Reading a nanobody interface on a UBASH3A-like protein, one mutation at a time

The target is a UBASH3A-like protein from Toxocara canis, a parasitic roundworm; the sequence shown may be one domain of it. The binder is a nanobody, a single antibody domain that grips mainly through three loops, CDR1, CDR2 and CDR3. All structures and outcomes here are computed, and no experiment has yet checked them. Residues are numbered sequentially along each chain shown.

Target sequence: MCAFMHSSVQQGRPGVPKLVPVVTRSFWYRAVRDPDDRSRLVLVMRAGERIDRILGNEWIHTQFGRNGEFKPLDGNLPTRVRWHKDAKLDEDSPLTTLGRHSAVLIARALYKRQIRPSLIVSSPALRAVQTANAIAQFLHTTFVVEEGLCEPGHWYTQGGKFPLPRFLTTKEMKSCHFAVNGN
Starting nanobody: QVQLVESGGGLVQAGGSLRLSCAVSGRIDDLFAVGWFRQAPGKEREFVAGIGWFTGYTYVADSAKGRFTISRDNAKNSVYLQMDSLKPEDTALYYCAAEDLADFDYYGDEDYVDYWGQGTQVTVSS

Computed backbone of the complex, before any changes:
């Protein structure tokens, strides 16, 4: 599923265009309400830029040393990152530095437009978790993980014949200082 | 580039108060947070308190909760650490620190600090 960030504040002025990624599609969701209740705003966004989409699926083999230390060879790779020892980064790609920074800029745009999310929800994919975390940390709040937001299994498995990627658990995410809430 | 200049350190008796100041200058539009770390002799540097540069949200280490308050003066681009009920174990070199928006960690991890001040000494006598 592709959900695109356009900071389309229903009541606000248009944002500065170059602080918002190019939007190709957006959609709305309404909460259950009685006739006098107002609709809630639901913002849906993609995860930021992925390392494997920029460097290819085999990026692990070029960016880690023989003893497993991270030795980035590209300026768009993060240098101050806490990879969990059990993360399967070749199956569950993290964000590039630009991918994470784009999420921070969106959080700043939300803050300037006085949009304060009451709930931030992420899929368990590392790229989505990092995106949600950048926003949650900037806005001084937390996010929750919802497994139902995963991309369909057939996108990972070519018709559902391969296992889903090994995602981090919420406990493992907390050990990496992610602002995740719940279990 | 960002520059941080601390002031307000000194000698104070236990139970007393002291106010540290950090003047922030340079390319400040891209800061995430400004805060304070301290290093006592023979110990590792530890987080004390921080304030969101853009949001004004404050966070304080457990060792300082209830005694230390962090604040910001937007007109002067200055960050203050008000330290009350000082104890001899608060004796340390206090550093102003800043984190960039590009890469930050909300939990006060010094590995994410992009800019350091020179430090100002706080000595609490018994």
């Amino acid at each position: 599923m592709c959900a695109f960030m356009h900071s389309s504040v229903q009541q606000g002025r248009p944002g500065v265009p170059k602080l918002v990624p190019v939007v190709t599609r957006s959609f709305w969701y309404r909460a259950v309400r009685d006739p006098d209740d107002r609709s809630r705003l639901v913002l849906v966004m993609r995860a930021g830029e992925r390392i494997d989409r920029i460097l290819g699926n085999e990026w692990i083999h070029t960016q880690f040393g023989r003893n497993g230390e991270f030795k980035p060879l590209d300026g768009n790779l993060p240098t101050r990152v806490r990879w969990h020892k059990d993360a399967k980064l070749d199956e569950d790609s993290p964000l590039t530095t630009l991918g994470r920074h784009s999420a921070v800029l969106i959080a700043r745009a939300l803050y300037k437009r006085q949009i304060r999310p009451s709930l931030i929800v992420s899929s368990p994919a590392l790229r989505a978790v990092q995106t949600a975390n950048a926003i949650a940390q900037f806005l001084h709040t937390t996010f929750v993980v919802e497994e139902g937001l995963c991309e369909p299994g057939h996108w990972y498995t070519q018709g559902g014949k391969f296992p889903l990627p090994r995602f981090l658990t919420t406990k493992e995410m907390k050990s990496c200082h992610f602002a995740v809430n719940g279990n | 580039q960002v520059q941080l200049v601390e002031s307000g350190g000194g000698l104070v008796q236990a139970g007393g108060s002291l106010r540290l100041s950090c003047a922030v200058s340079g390319r400040i539009d891209d800061l995430f947070a400004v805060g304070w770390f301290r290093q006592a002799p023979g110990k590792e540097r530890e987080f004390v308190a921080g304030i969101g540069w853009f949001t004004g949200y404050t966070y304080v280490a457990d060792s300082a909760k209830g005694r230390f308050t962090i604040s910001r003066d937007n007109a002067k681009n200055s960050v203050y650490l008000q330290m009350d009920s000082l104890k001899p174990e608060d004796t340390a070199l206090y550093y102003c620190a800043a984190e960039d928006l590009a890469d930050f960690d909300y939990y006060g991890d010094e590995d994410y600090v992009d800019y350091w001040g020179q430090g100002t000494q706080v000595t609490v006598s018994s």

The site on the target combines helices and loops. The helices offer a greasy patch, including Val104, Leu105 and Phe138, edged by Arg100 and Arg108. The nearby loops bring Arg80, Arg82, His140 and His177, so much of the rim can carry positive charge. In the starting model, the binder's Phe32, Phe54 and Leu101 cover the greasy patch, while several CDR3 aspartates face the arginines. Each design below is compared with the running best, which at first is this starting nanobody.

The first design puts glycine in place of Ala102 and glutamate in place of Asp114, both in CDR3. Ala102 makes a backbone hydrogen bond to the target's Arg100, and Asp114 forms a salt bridge with Arg80. The pair is predicted to bind worse, so the starting nanobody remains the running best. The model gives no reliable placement for the new residues. Glycine's extra flexibility may hurt, but the two mutations cannot be separated.

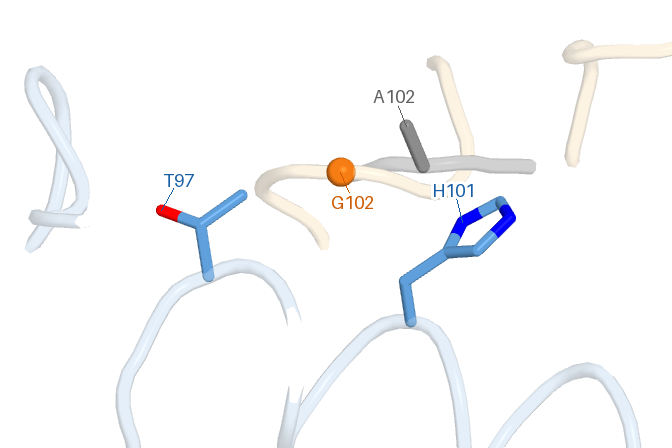
Close-up of glycine in place of Ala102, near the target's Thr97 and His101, with the old side chain gray, the new one orange and the target's residues blue. Dashes in these pictures mark polar contacts in a single prediction; the text counts only contacts that most of the models share.

The next design has isoleucine in place of Thr55 in CDR2 and proline in place of Asp114. Thr55 packs against the target's Tyr111 and His140 and hydrogen-bonds to His140; Asp114 pairs with Arg80. Predicted affinity is lower, and the running best stands. No dependable pose shows the new contacts, but isoleucine cannot make a side-chain hydrogen bond and proline carries no charge, so both polar links are plausibly lost.

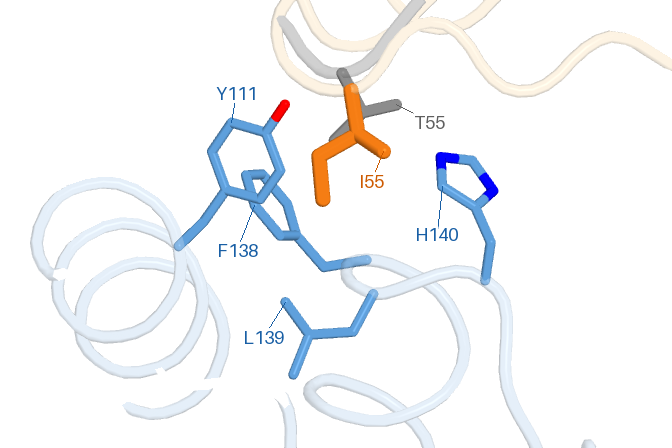
Close-up of isoleucine in place of Thr55, laid onto the earlier design's pose, with the target's Tyr111, Phe138, Leu139 and His140.

Now arginine goes in place of Tyr57 in CDR2, and glutamate in place of Asp111 in CDR3. Tyr57 packs on the target's His140. Asp111 makes a backbone hydrogen bond to Arg80 and a salt bridge with Arg82. This design is predicted to bind much worse and is dropped. Its interface is not modelled with confidence. Glutamate keeps the negative charge, so a likelier suspect is the loss of the aromatic ring at 57, though the pair leaves this open.

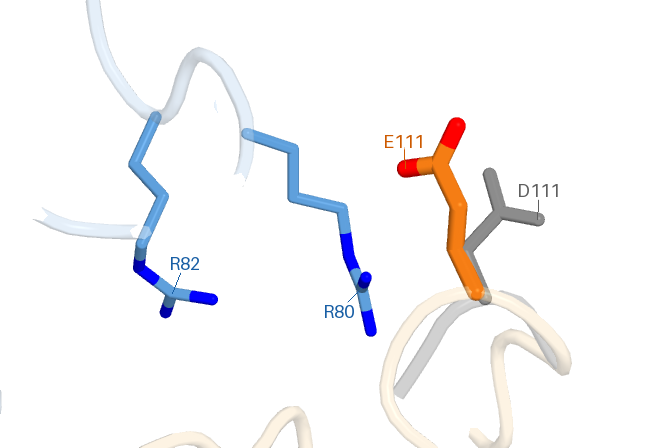
Close-up of glutamate in place of Asp111, with the target's Arg80 and Arg82.

Another design places glutamate in place of Tyr57 and valine in place of Leu101. Tyr57 again covers His140, while Leu101 sits in CDR3 against the target's Val104, Arg108 and Phe138. The change is computed to be strongly unfavorable, and the running best is kept. The new contacts cannot be read from the model. Valine is smaller than leucine and may fill the greasy patch less well, but the change at 57 could matter just as much.

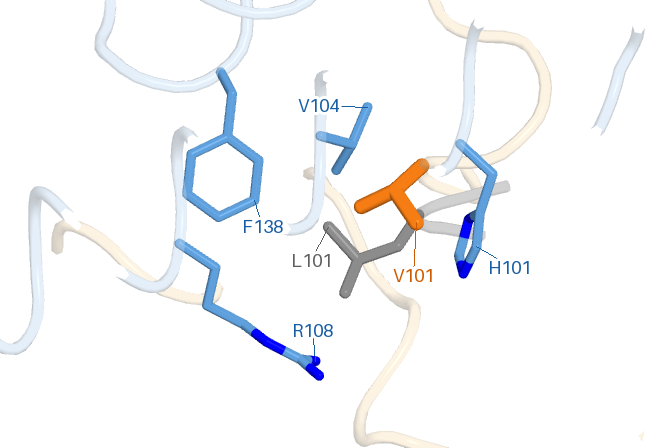
Close-up of valine in place of Leu101, with the target's His101, Val104, Arg108 and Phe138.

The next pair is arginine in place of Thr55 and serine in place of Tyr106. Thr55 touches Tyr111 and His140, as before; Tyr106, in CDR3, packs on the target's Gln137 and His140 and hydrogen-bonds to His140. Predicted binding is greatly reduced, and nothing is carried forward. Again there is no trustworthy pose. Serine lacks the ring that tyrosine lays on these residues, and arginine adds positive charge to an already positive region; either could contribute.

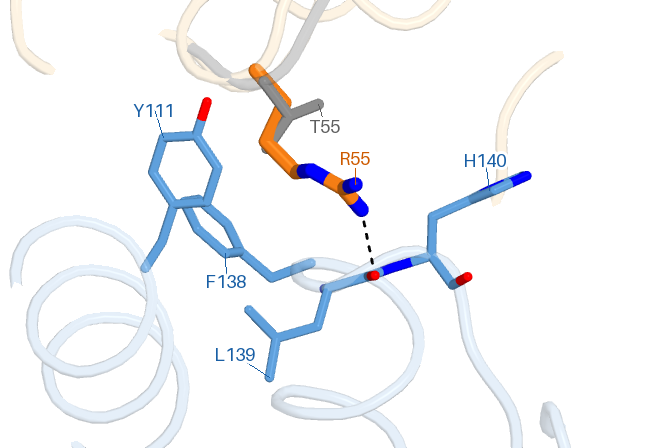
Close-up of arginine in place of Thr55, with the target's Tyr111, Phe138, Leu139 and His140.

A single mutation follows: valine in place of Phe32 in CDR1, where the phenylalanine packs on the target's Phe138. Predicted binding is essentially unchanged, so the running best keeps Phe32. Valine still packs on Phe138. Elsewhere, Thr55 gives up its contacts with His140 but gains a backbone hydrogen bond to Tyr111, and Leu101 loses Phe138. These gains and losses may roughly cancel.

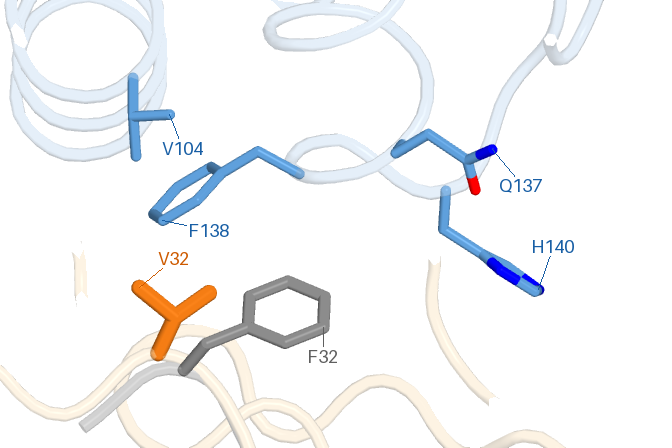
Close-up of valine in place of Phe32, with the target's Val104, Gln137, Phe138 and His140.

Next come isoleucine in place of Phe54 in CDR2 and tyrosine in place of Asp111. Phe54 packs on the target's Arg108, Tyr111, Lys112 and Phe138; Asp111 has its backbone bond to Arg80 and its salt bridge with Arg82. The pair is predicted to bind better and becomes the new running best. Ile54 keeps all those neighbors except Lys112. Tyr111 of the binder loses the salt bridge but keeps the backbone bond, packs on Arg80 and hydrogen-bonds to the backbone of Val81. The new packing and hydrogen bond may repay the lost charge pair, but the credit cannot yet be divided.

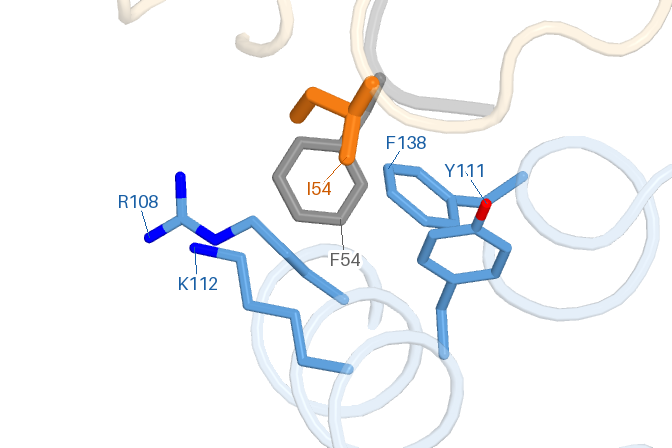
Close-up of isoleucine in place of Phe54, with the target's Arg108, Tyr111, Lys112 and Phe138.

On this background, glycine goes in place of Asp105 and phenylalanine in place of Val113, both in CDR3. In the current model Asp105 only grazes the target's Gln137 and His177, and Val113 only grazes Arg80. The design is predicted to bind more tightly and is carried forward. The new residues themselves still make little contact. The visible gain is at the binder's Tyr107, which now packs on and hydrogen-bonds to His140; why these mutations would bring that about is not clear from the contacts.

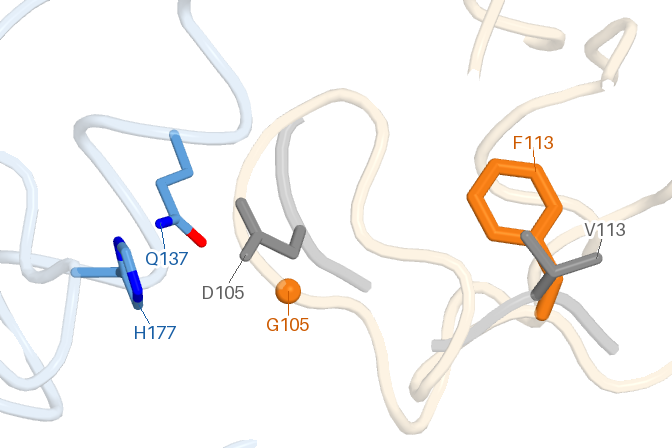
Close-up of glycine in place of Asp105 and phenylalanine in place of Val113, with the target's Gln137 and His177.

The next design has tyrosine in place of Leu101 and lysine in place of Phe104. Leu101 packs on Val104 and Phe138; Phe104 packs on Arg100 and Val104 and makes a backbone hydrogen bond to Arg100. It is predicted to bind far more weakly, and the running best stays. The pose is unreliable, but a positive lysine in place of a greasy ring beside Arg100 is a reasonable suspect.

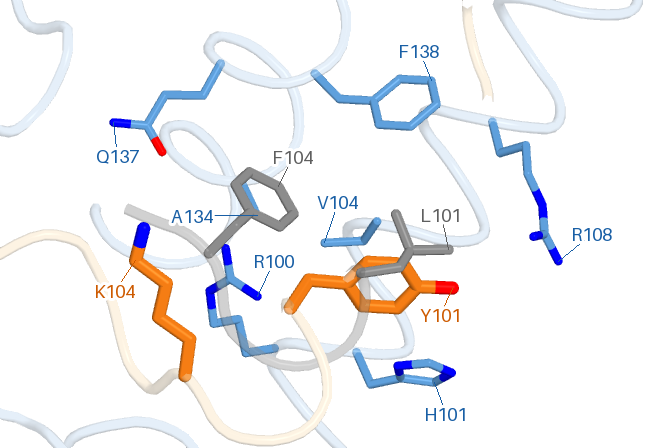
Close-up of tyrosine in place of Leu101 and lysine in place of Phe104, with the target's Arg100, His101, Val104, Arg108, Ala134, Gln137 and Phe138.

Now a single mutation returns to CDR2: phenylalanine in place of Ile54, which packs on Arg108, Tyr111 and Phe138. Predicted affinity is lower, so isoleucine stays. Phe54 keeps Arg108 and Phe138 but loses Tyr111, which may explain the drop. This isolates position 54: in this background, isoleucine is favored over phenylalanine.

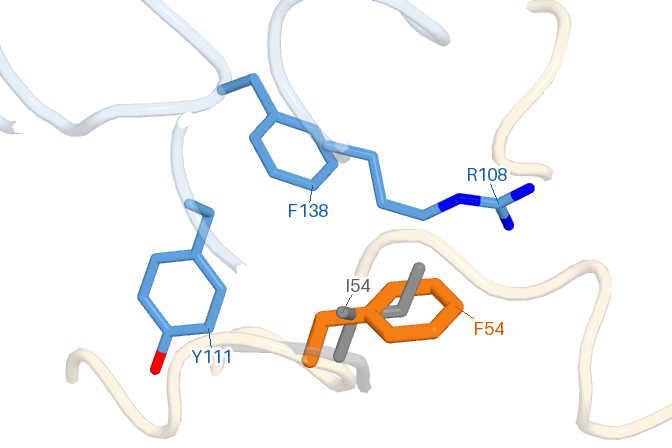
Close-up of phenylalanine in place of Ile54, with the target's Arg108, Tyr111 and Phe138.

Another pair puts tryptophan in place of Leu101 and arginine in place of Tyr107. Leu101 packs on Val104 and Phe138; Tyr107 hydrogen-bonds to His140 and the backbone of Gln137 and packs on His140. The design is computed to be unfavorable and is set aside. Trp101 reaches His101, Val104 and Leu105 but leaves Phe138, while Arg107 still bonds to Gln137 and His140. Elsewhere, the salt bridge between the binder's Asp103 and Arg80 disappears, a possible cost.

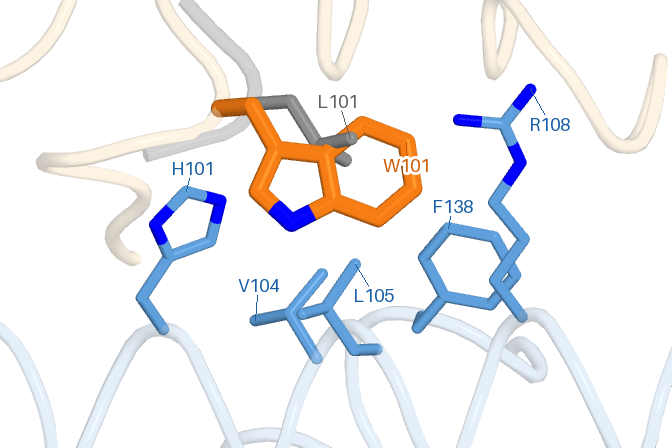
Close-up of tryptophan in place of Leu101, with the target's His101, Val104, Leu105, Arg108 and Phe138.

Position 102 is revisited alone, with leucine in place of Ala102, whose noted contact is the backbone hydrogen bond to Arg100. Predicted binding is improved, and Leu102 joins the running best. The backbone bond survives, and the new side chain packs on His101, Val104 and Leu105. A larger nonpolar side chain probably makes better use of this greasy surface.

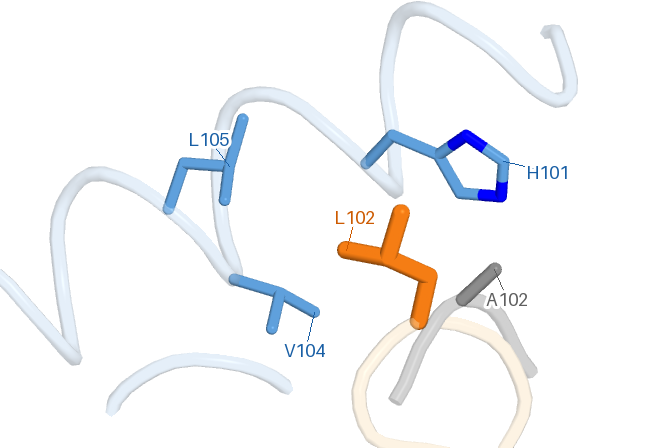
Close-up of leucine in place of Ala102, with the target's His101, Val104 and Leu105.

The following design carries tryptophan in place of Asp30 in CDR1 and tyrosine in place of Asp109 in CDR3. Asp30 forms a salt bridge with Arg108, and Asp109 one with Arg82. Predicted binding is about the same, so neither is adopted. The binder shifts on the target: Tyr109 packs on Arg80, Val81 and Arg82, while Trp30 makes only marginal contact. New packing may offset the two lost salt bridges.

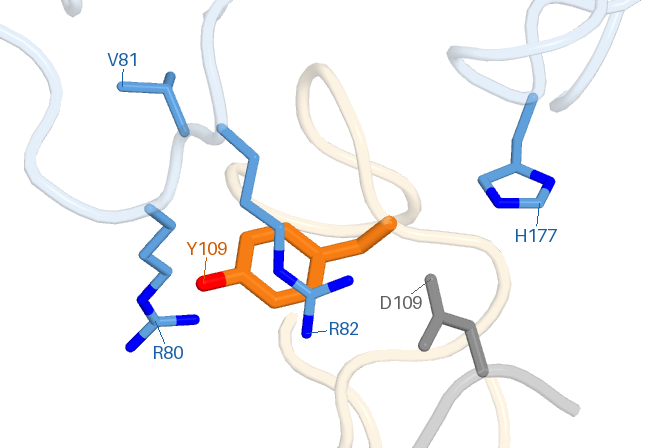
Close-up of tyrosine in place of Asp109, with the old binder laid onto the new pose and the target's Arg80, Val81, Arg82 and His177.

Next, arginine replaces Tyr57 and proline is put in place of Phe104. Tyr57 packs on His140; Phe104 packs on Val104 and Gln137 and has its backbone bond to Arg100. The design is predicted to bind much worse and is rejected. No confident pose of the new residues is available, but proline has no backbone N-H and lacks the aromatic ring, so it may fit poorly here.

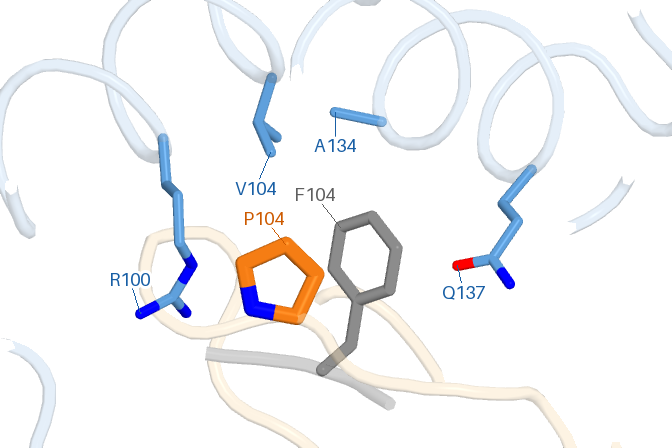
Close-up of proline in place of Phe104, with the target's Arg100, Val104, Ala134 and Gln137.

Finally, glutamate goes in place of Asp103, and aspartate in place of Tyr111, restoring the starting residue there. Asp103 forms a salt bridge with Arg80; the binder's Tyr111 packs on Arg80 and Arg82 and makes a backbone bond to Arg80. The pair is predicted to bind better and becomes the running best. Glu103 keeps its salt bridge and adds packing and a hydrogen bond to His101, which its longer side chain may allow. Asp111 keeps the backbone bond and regains the salt bridge with Arg82. The two effects are not separated.

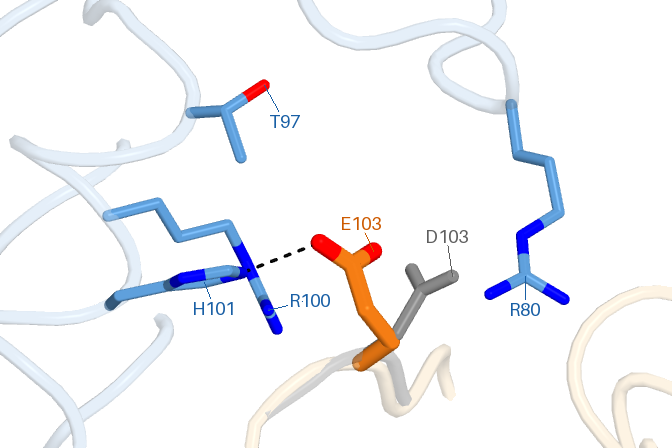
Close-up of glutamate in place of Asp103, with the target's Arg80, Thr97, Arg100 and His101.

This is the overall best design, predicted to bind far better than the starting nanobody. It differs from it by Ile54, Leu102, Glu103, Gly105 and Phe113.

Final nanobody: QVQLVESGGGLVQAGGSLRLSCAVSGRIDDLFAVGWFRQAPGKEREFVAGIGWITGYTYVADSAKGRFTISRDNAKNSVYLQMDSLKPEDTALYYCAAEDLLEFGYYGDEDYFDYWGQGTQVTVSS

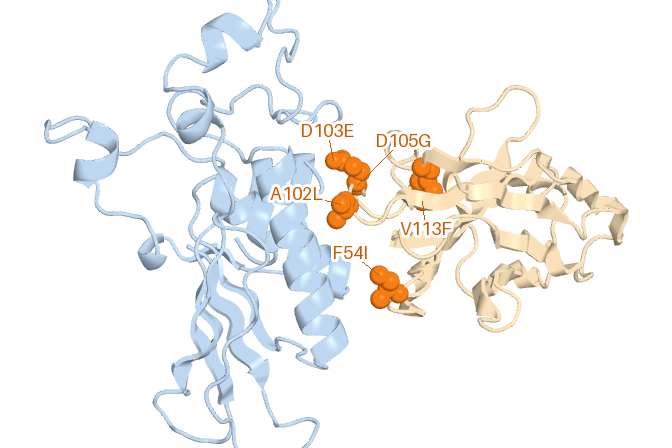
The whole final complex, with the target pale blue, the binder pale orange and the side chains that differ from the start shown as orange spheres.

What does this target want from a binder? The predictions favor nonpolar side chains over the helical patch. The clearest cases, each tested alone, are leucine over alanine at 102 and isoleucine over phenylalanine at 54. Position 32 accepts phenylalanine or valine about equally. Leu101 and Phe104 also serve this patch, and every replacement tried at either was part of a losing pair.

Facing Arg80 and Arg82, the predictions favor acidic side chains at 103, 109, 111 and 114, with some latitude. Glu103 arrives in a winning pair, Tyr109 in a neutral one, and both aspartate and tyrosine at 111 appear in winning pairs. Near His140, Tyr57, Tyr106 and Tyr107 supply aromatic contact, and Thr55 is best left alone. The predictions advise against arginine or glutamate at 57, arginine at 55, and lysine or proline at 104, though each was tried only alongside another mutation. Gly105 and Phe113 are worth keeping as a pair, for reasons the contacts do not show.